Biochemist: One glutamate on the target, a HicB family antitoxin from Gammaproteobacteria, draws both a lysine and an arginine from the starting nanobody. The sequences are these.

Target: MDIQFPAVFEPQEPSGFFVRFVDIPEAITQGEDRIECEYNGAEVLSLILEEYFETEREIPRPSANVKNAHYIAPDAEIQAALLNRWAKNNLPSNGHVVIAPPPTTKECFTKAGQAMATG

Nanobody, numbered sequentially rather than by an antibody scheme: EVQLVESGGGLVRAGGSLRLSCAASLRSSYLKRGALGWFRQDPGKEREFVAAIRGSNGTTSYPDSVKGRFTISKDNARNAVYLQMNNLKPEDTAVYYCAVGTVFSNDAESYLYWGQGTQVTVSS

A model of the two together, with the target as the first chain:
């Protein structure tokens, strides 16, 4: 079962579709057909969600039953991070999800700044 | 916020080569997953697409005017984008800008963050 966010494909000139995510306003892209829009949508969603993790922003849950939406999953790394964040929904105990990039990057243990699912 | 700083511009004779660099203070997500591009502009003209690379898989795009002479690349570890320019011609003279965005595109309007530009002058 994938975590999926609703995206709307809106026709644009001279061709193709503008892709925007209902819950993630910065996740914007485009494509010429459905397959490209879904591929590009997954890329931009993964990019922006990673930005949300890196800047410790609250990550909204996907809206359900959005009419005329295409439900698109981010990549597996991001989905795993979302599941962990939402399962904890408070201060992390020891399963810190946000790991610094490759091993040559210093590990990030940043105190209590983690986003909360509910307040 | 994303900040981009170009370097490597200068004066070069026709037939010569230059390598432009774009140092990004962006977080790694844009370099890994975004769209990265180079554009150029002469005074009084519209910006012209020069090269783009899709961060996720390295796919590149070039207009016919530079294809085979220019190569875009990136280095995730150094958080940098490059433009290798070979066999330079006087018509390549312009200010060159680095840009990043979320859409792999040859349209300047699709890019979100821009550098300040670096001058390239190709003399006869």
């Amino acid at each position: 079962m994938d975590i999926q966010f609703p995206a709307v494909f809106e026709p644009q000139e001279p061709s193709g579709f503008f892709v925007r995510f209902v819950d993630i306003p910065e996740a914007i892209t485009q494509g010429e057909d459905r397959i490209e829009c879904e591929y590009n949508g997954a890329e931009v969603l993964s990019l922006i969600l990673e930005e949300y993790f890196e800047t410790e922003r609250e990550i909204p849950r996907p809206s359900a039953n959005v009419k005329n939406a295409h439900y698109i999953a981010p990549d597996a790394e991001i989905q795993a991070a979302l599941l962990n964040r939402w399962a904890k929904n408070n201060l992390p105990s020891n399963g810190h999800v946000v790991i610094a990039p490759p091993p040559t990057t210093k590990e990030c243990f940043t105190k209590a700044g983690q986003a909360m699912a509910t307040g | 916020e994303v900040q981009l700083v170009e370097s490597g511009g200068g004066l070069v004779r026709a037939g010569g080569s230059l390598r432009l660099s774009c140092a990004a203070s962006l977080r790694s997500s844009y370099l890994k997953r975004g769209a990265l591009g180079w554009f150029r502009q002469d005074p009084g003209k519209e910006r012209e697409f020069v090269a783009a690379i899709r961060g996720s898989n390295g796919t590149t795009s070039y207009p016919d005017s530079v294809k085979g002479r220019f190569t875009i690349s990136k280095d995730n570890a150094r958080n940098a984008v490059y433009l290798q320019m070979n066999n330079l011609k006087p018509e390549d003279t312009a200010v060159y800008y680095c840009a990043v965005g979320t859409v792999f595109s040859n349209d300047a309007e699709s890019y979100l963050y821009w550098g300040q530009g670096t001058q390239v002058t190709v003399s006869s």

Structural biologist: That is the target's Glu50, on an acidic helix. All structures and binding changes here come from computation, not measurement.

Biochemist: The binder's Arg27 forms salt bridges with target Glu51 and Glu54, and its Arg33 with Glu50, Asp75 and Glu77. Do Arg27→Leu and Arg33→Ala disrupt association?

Structural biologist: Yes, predicted association is severely disrupted. No reliable pose emerges, plausibly because both mutations remove positive charge facing an acidic surface.

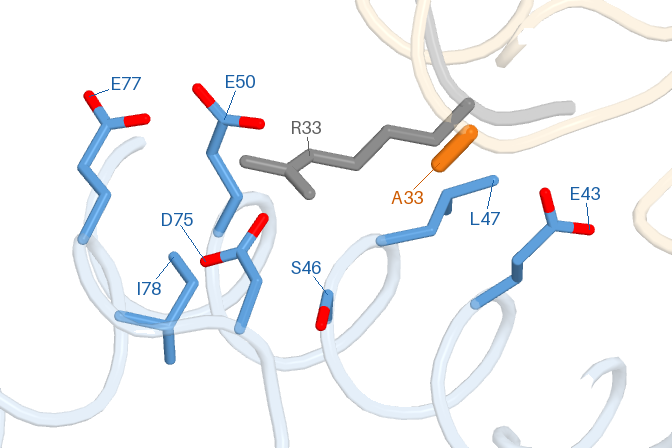
Arg33→Ala overlaid on the earlier pose near Glu50, Asp75 and Glu77, with the old side chain gray, the new orange and target residues blue. Only one of the repeated predictions is pictured each time, with dashes for its possible hydrogen bonds; some don't hold up in repeat predictions, and the text doesn't count them.

Biochemist: Binder Thr59 and Ser61 have no stable partners, while Val103 rests against target Thr29 and Gln30. Could Thr59→Ser, Ser61→Tyr and Val103→Asn cost some grip?

Structural biologist: No, the modelled grip tightens, making this the current lead. Ser59 meets target Glu107, Tyr61 lies against Phe109 and hydrogen-bonds to Lys111, and Asn103 bonds to Thr29 and Thr110. Engaging the target's 107–111 loop probably helps, though the mutations share the credit.

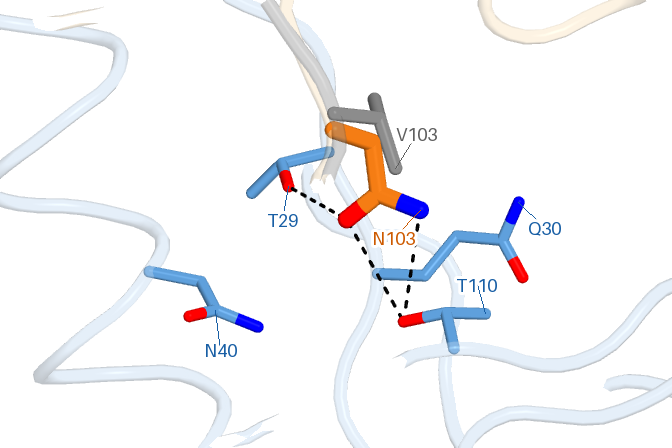
Val103→Asn near target Thr29 and Thr110, with the old binder overlaid on the new pose.

Biochemist: Binder Lys32 pairs with target Glu50 and Glu77, Gly101 grazes Leu47, and Asn106 lies along Phe109 and Lys111, bonding to the backbone of Thr110 and Ala112. Is the variant with Lys32→Ser, Gly101→Asn and Asn106→Ile a downgrade?

Structural biologist: Yes, a large predicted downgrade, with no trustworthy pose. Losing a charge and a hydrogen-bonding amide could each hurt, as could crowding at 101.

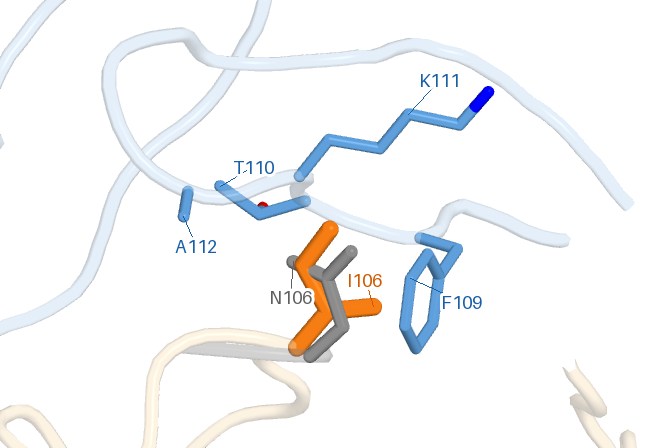
Asn106→Ile overlaid on the earlier pose, beside target Phe109 through Ala112.

Biochemist: Binder Arg33 still bridges target Glu50, Asp75 and Glu77, and Tyr61 contacts Phe109 and Lys111. Do Arg33→Tyr and Tyr61→Ser disrupt association?

Structural biologist: Yes, computed association suffers badly. Tyr33 touches target Ser46 and Leu47 and hydrogen-bonds to Asp75, but a neutral ring cannot form salt bridges. Ser61 loses hold of the loop, so both ends probably pay.

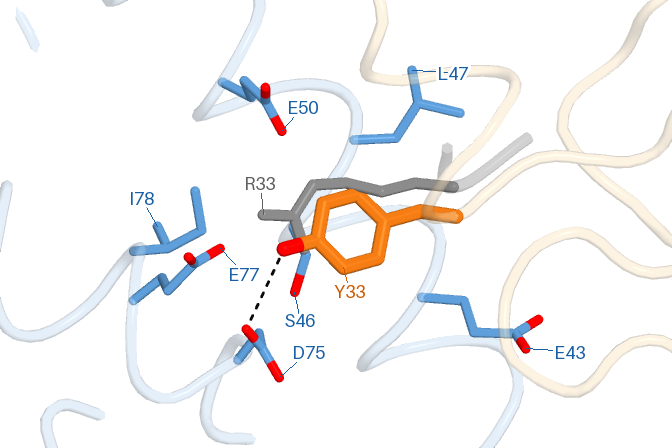
Arg33→Tyr among target Ser46, Leu47, Glu50, Asp75 and Glu77.

Biochemist: Binder Gly101 skims target Leu47, and Phe104 sits against Phe109 while pairing backbones with Thr110. Could Gly101→Ser and Phe104→Trp loosen the grip?

Structural biologist: Yes, the predicted grip loosens. The pose shifts and neither new residue keeps a lasting contact. The larger ring may fit poorly, or position 101 may need glycine's flexibility.

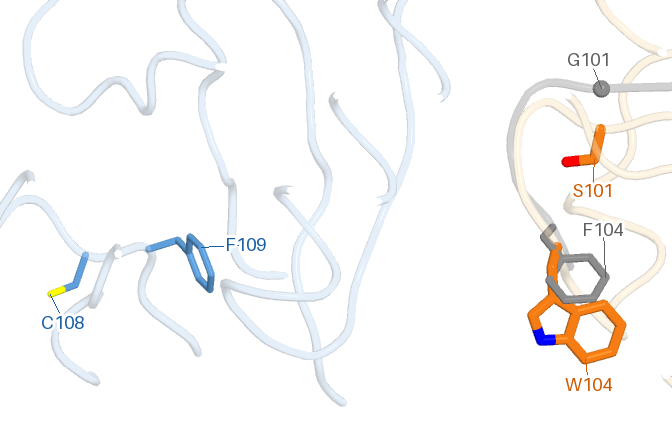
Phe104→Trp and Gly101→Ser, with target Cys108 and Phe109.

Biochemist: Binder Ser29 touches target Glu50 and bonds to Glu51, Tyr30 covers Leu47 and Glu51, and Gly34 brushes Leu47. Would Ser29→Ala, Tyr30→Lys and Gly34→Ala be a step down?

Structural biologist: Yes, a steep one in the prediction, and the binder's placement is uncertain. Added positive charge apparently cannot offset losing a hydroxyl, an aromatic ring and a glycine together.

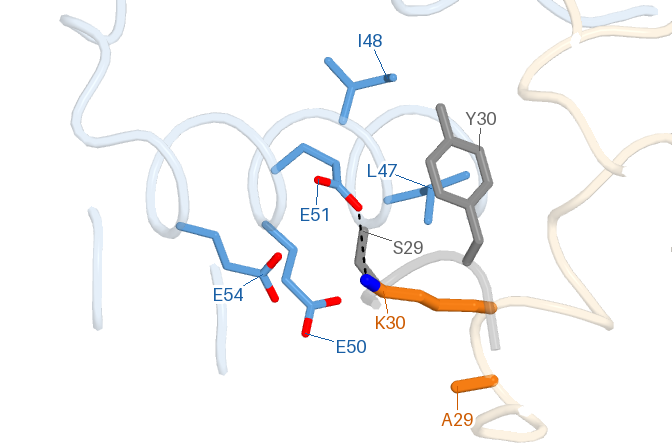
Tyr30→Lys and Ser29→Ala near target Leu47, Glu50 and Glu51.

Biochemist: Binder Asn103 bonds to target Thr29 and Thr110, while Asn57 and Ser110 only graze Tyr39 and Gln30, respectively. Do Asn57→Pro, Asn103→Asp and Ser110→Asp impair association?

Structural biologist: Yes, modelled association is heavily impaired, without a dependable pose. The acidic target may repel the new carboxylates, and proline may distort CDR2.

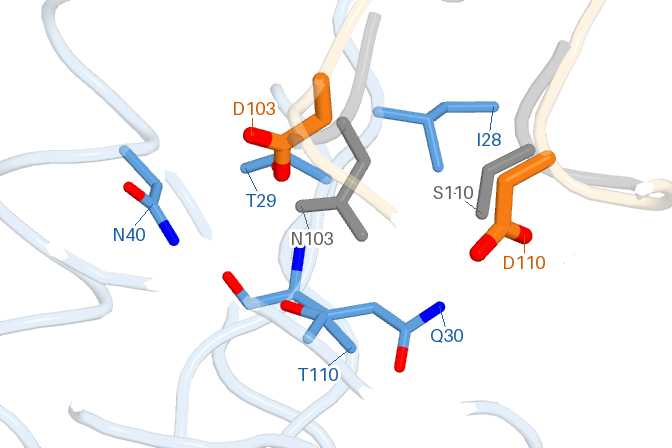
Asn103→Asp and Ser110→Asp overlaid on the earlier pose, near target Thr29, Gln30 and Thr110.

Biochemist: In the current lead, Arg27 only just reaches target Glu54, and Tyr30 lies on Leu47 and Glu51. Could Arg27→Gln and Tyr30→Trp cost some grip?

Structural biologist: No, the computed grip tightens, and both are carried forward. Gln27 settles against target Glu51, Glu54 and Thr55. Trp30 covers Leu47 and Ile48 and hydrogen-bonds to Glu51, while binder Ser28 and Ser29 gain bonds to Glu54. Tryptophan likely suits this spot because it offers a broad hydrophobic face and a hydrogen-bond donor.

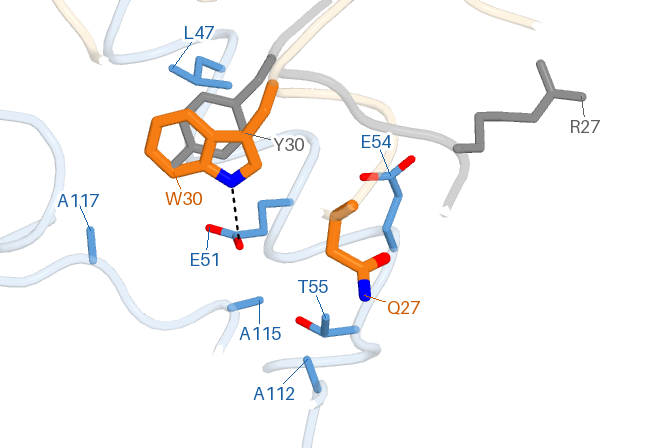
Tyr30→Trp and Arg27→Gln beside target Leu47, Glu51, Glu54 and Thr55.

Biochemist: Binder Lys32 pairs with target Glu50 and Glu77, and Ser56 bonds to Glu43. Should Lys32→Arg with Ser56→Gln count as a downgrade?

Structural biologist: No, a predicted upgrade, and it becomes the current lead. Arg32 keeps the Glu50 bridge, though not the one to Glu77. Gln56 lies against target Glu43 and bonds to Tyr39, and binder Asn57 gains a bond to Glu107. Glutamine's longer reach may help, but its effect isn't isolated.

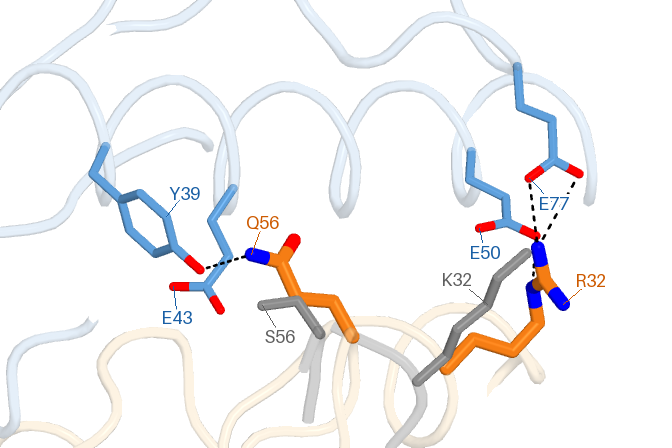
Lys32→Arg and Ser56→Gln, with target Tyr39, Glu43, Glu50 and Glu77.

Biochemist: Binder Ser28 bonds to target Glu54, Arg54 to Glu43 and the Cys108 backbone, and Thr102 to the Ile28 backbone beside Val44. Do Ser28→Tyr, Arg54→Ala and Thr102→Trp disrupt association?

Structural biologist: Yes, drastically, by prediction, and no convincing pose remains. Alanine forfeits a salt bridge, and bulky rings probably crowd places that suited small hydroxyl side chains.

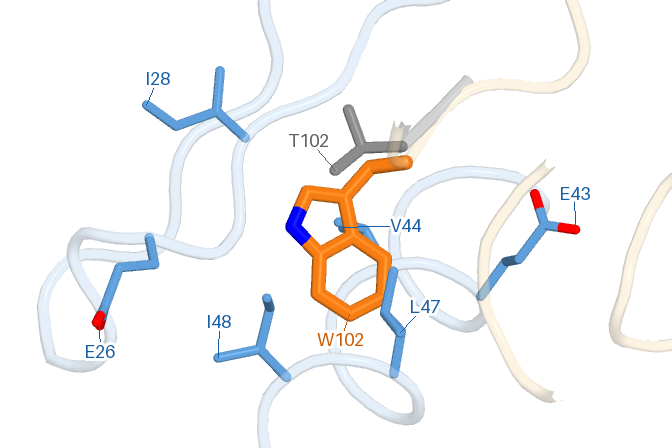
Thr102→Trp overlaid on the earlier pose, near target Ile28, Val44 and Leu47.

Biochemist: Binder Gln27 rests on target Glu51, Glu54 and Thr55, and Ser29 touches Glu50 and bonds to Glu54. Could Gln27→Arg and Ser29→Ala weaken the hold?

Structural biologist: Yes, the modelled hold weakens sharply. Arg27 finds no steady partner, Ala29 keeps only the Glu50 contact, and binder Ser28 loses its backbone bond to Glu54. That hydrogen-bond network seems to matter more than extra charge nearby.

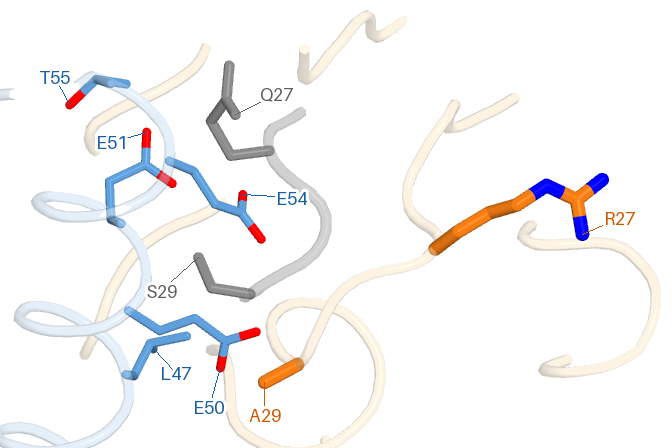
Ser29→Ala and Gln27→Arg near target Glu50, Glu51, Glu54 and Thr55.

Biochemist: Binder Arg54 holds target Glu43 and Cys108, Gly101 grazes Leu47, and Asp107 touches Ala112. Is the variant with Arg54→His, Gly101→Ser and Asp107→Glu a downgrade?

Structural biologist: Yes, a major computed downgrade, with a shifted pose. His54 hydrogen-bonds to target Glu43 without a salt bridge, Ser101 has no stable partner, and Glu107 merely skims Gln30. Shorter, mostly neutral histidine is probably a poor substitute for arginine, though the other mutations may contribute.

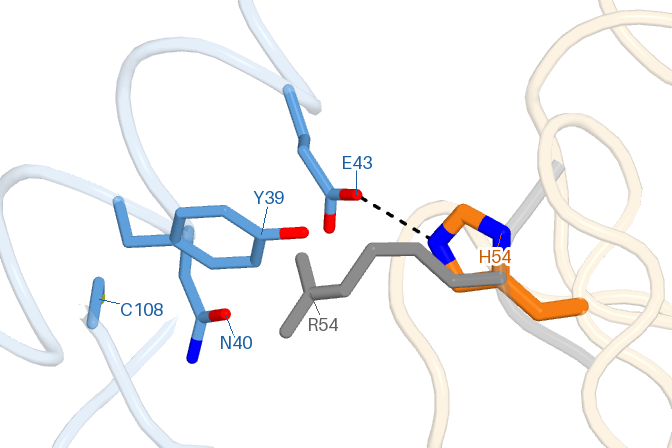
Arg54→His among target Tyr39, Asn40, Glu43 and Cys108.

Biochemist: Binder Ser29 bonds to target Glu54, and Thr102 bonds to the Ile28 backbone and touches Val44. Do Ser29→Arg and Thr102→Leu disturb association?

Structural biologist: Yes, predicted association falls greatly. Arg29 does bridge target Glu51 and Glu54, but the pose moves and binder Gln27 and Ser28 lose contacts. Leu102 touches Ile28 and Val44 without the hydrogen bond. New salt bridges apparently don't repay the lost fit.

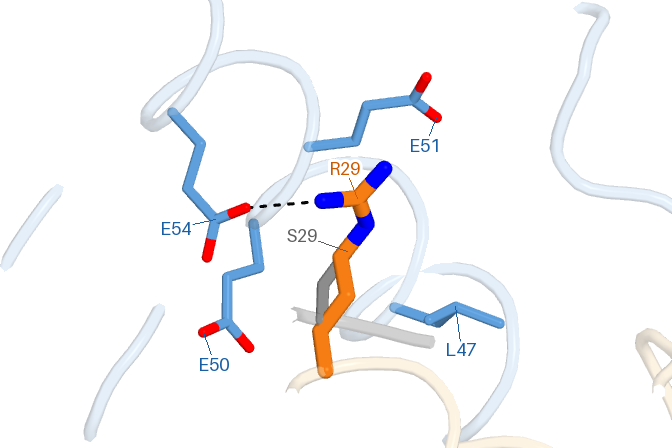
Ser29→Arg beside target Leu47, Glu50, Glu51 and Glu54.

Biochemist: Binder Ser28 and Ser29 both bond to target Glu54, and Asn57 to Glu107. Could Ser28→Gly, Ser29→Leu and Asn57→Trp cost some grip?

Structural biologist: Yes, much of the expected grip goes, and the pose is unresolved. Removing both hydroxyls facing Glu54 is a likely cause, and tryptophan may be too bulky at 57.

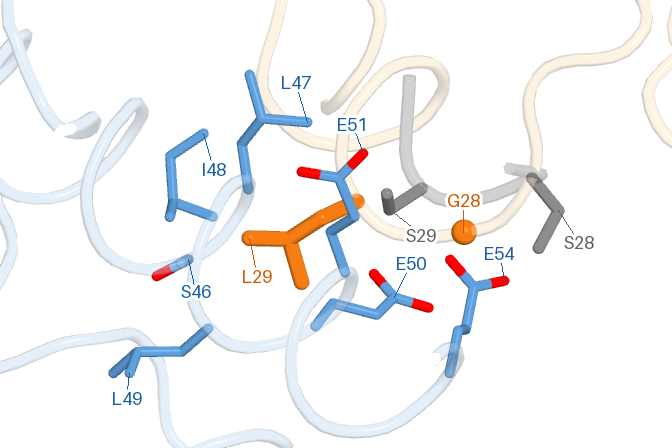
Ser29→Leu and Ser28→Gly overlaid on the earlier pose, near target Glu50, Glu51 and Glu54.

Biochemist: Binder Ser29 uses its backbone as well as its hydroxyl on target Glu54, and Asn57 bonds to Glu107. Would Ser29→Pro with Asn57→Asp be a step down?

Structural biologist: Yes, a big one in the model. Pro29 nestles against the target helix but has neither a hydroxyl nor a backbone NH to donate, and binder Gln27 loses its contacts. Asp57 bonds to Tyr39 instead, perhaps repelled by Glu107.

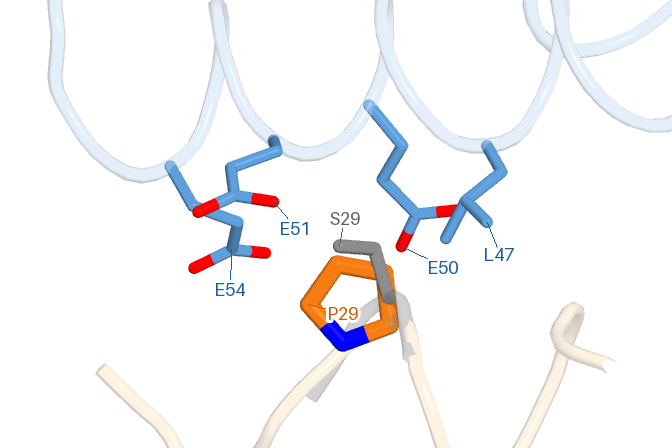
Ser29→Pro against target Leu47, Glu50, Glu51 and Glu54.

Biochemist: Binder Asn103 bonds to target Thr110, and Ser105 to that residue's backbone. Do Asn103→His and Ser105→Gly disrupt association?

Structural biologist: No, predicted association is essentially unaffected, so the current lead stays. Gly105 loses contact, but His103 bonds to target Thr29 and touches Gln30, to which binder Asp107 now bonds. Gains and losses may cancel.

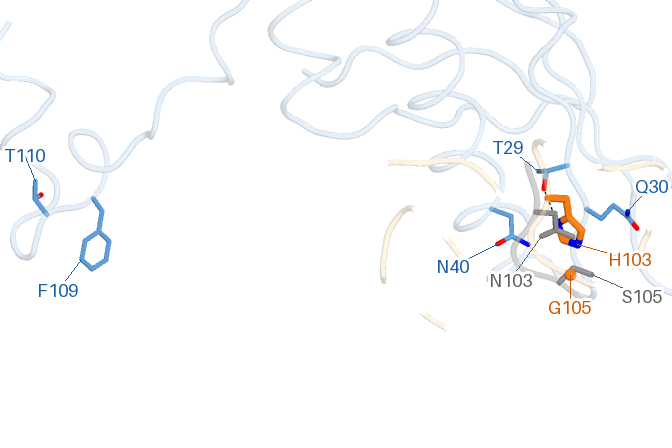
Asn103→His and Ser105→Gly near target Thr29, Gln30 and Thr110.

Biochemist: Which design comes out best?

Structural biologist: The one carrying Arg27→Gln, Tyr30→Trp, Lys32→Arg, Ser56→Gln, Thr59→Ser, Ser61→Tyr and Val103→Asn. It is predicted to bind far better than the start, with a confidently modelled interface.

Its sequence is: EVQLVESGGGLVRAGGSLRLSCAASLQSSWLRRGALGWFRQDPGKEREFVAAIRGQNGSTYYPDSVKGRFTISKDNARNAVYLQMNNLKPEDTAVYYCAVGTNFSNDAESYLYWGQGTQVTVSS

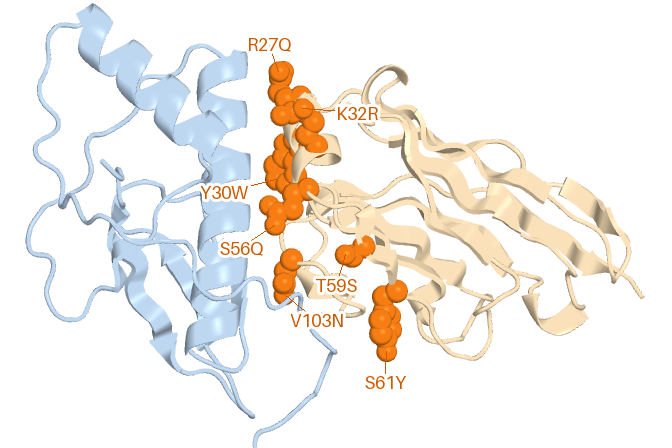
The whole final complex, target pale blue and binder pale orange, with side chains that differ from the start as orange spheres.

Biochemist: What does this target want from a binder?

Structural biologist: Mutations came in groups, so individual roles are inferred. The predictions favor arginines at binder 32 and 33 for target Glu50, with 33 also reaching Asp75 and Glu77, and another at 54 for Glu43. They favor serines at 28 and 29 bonding to target Glu54, glutamine at 27 beside them, and tryptophan at 30 over Leu47 and Ile48.

Elsewhere they favor glutamine at binder 56 for target Tyr39, small polar residues at 57 and 59 for Glu107, and threonine at 102 for the Ile28 backbone. Binder Tyr61 and Phe104 meet target Phe109, while Phe104 and Asn106 pair backbones with Thr110. Positions 103 and 105 look more tolerant.

They argue against stripping those arginines, adding carboxylates near the acidic surface, replacing Ser29, or enlarging Gly101 or Thr102. Added positive charge is no cure when it comes at the expense of fit.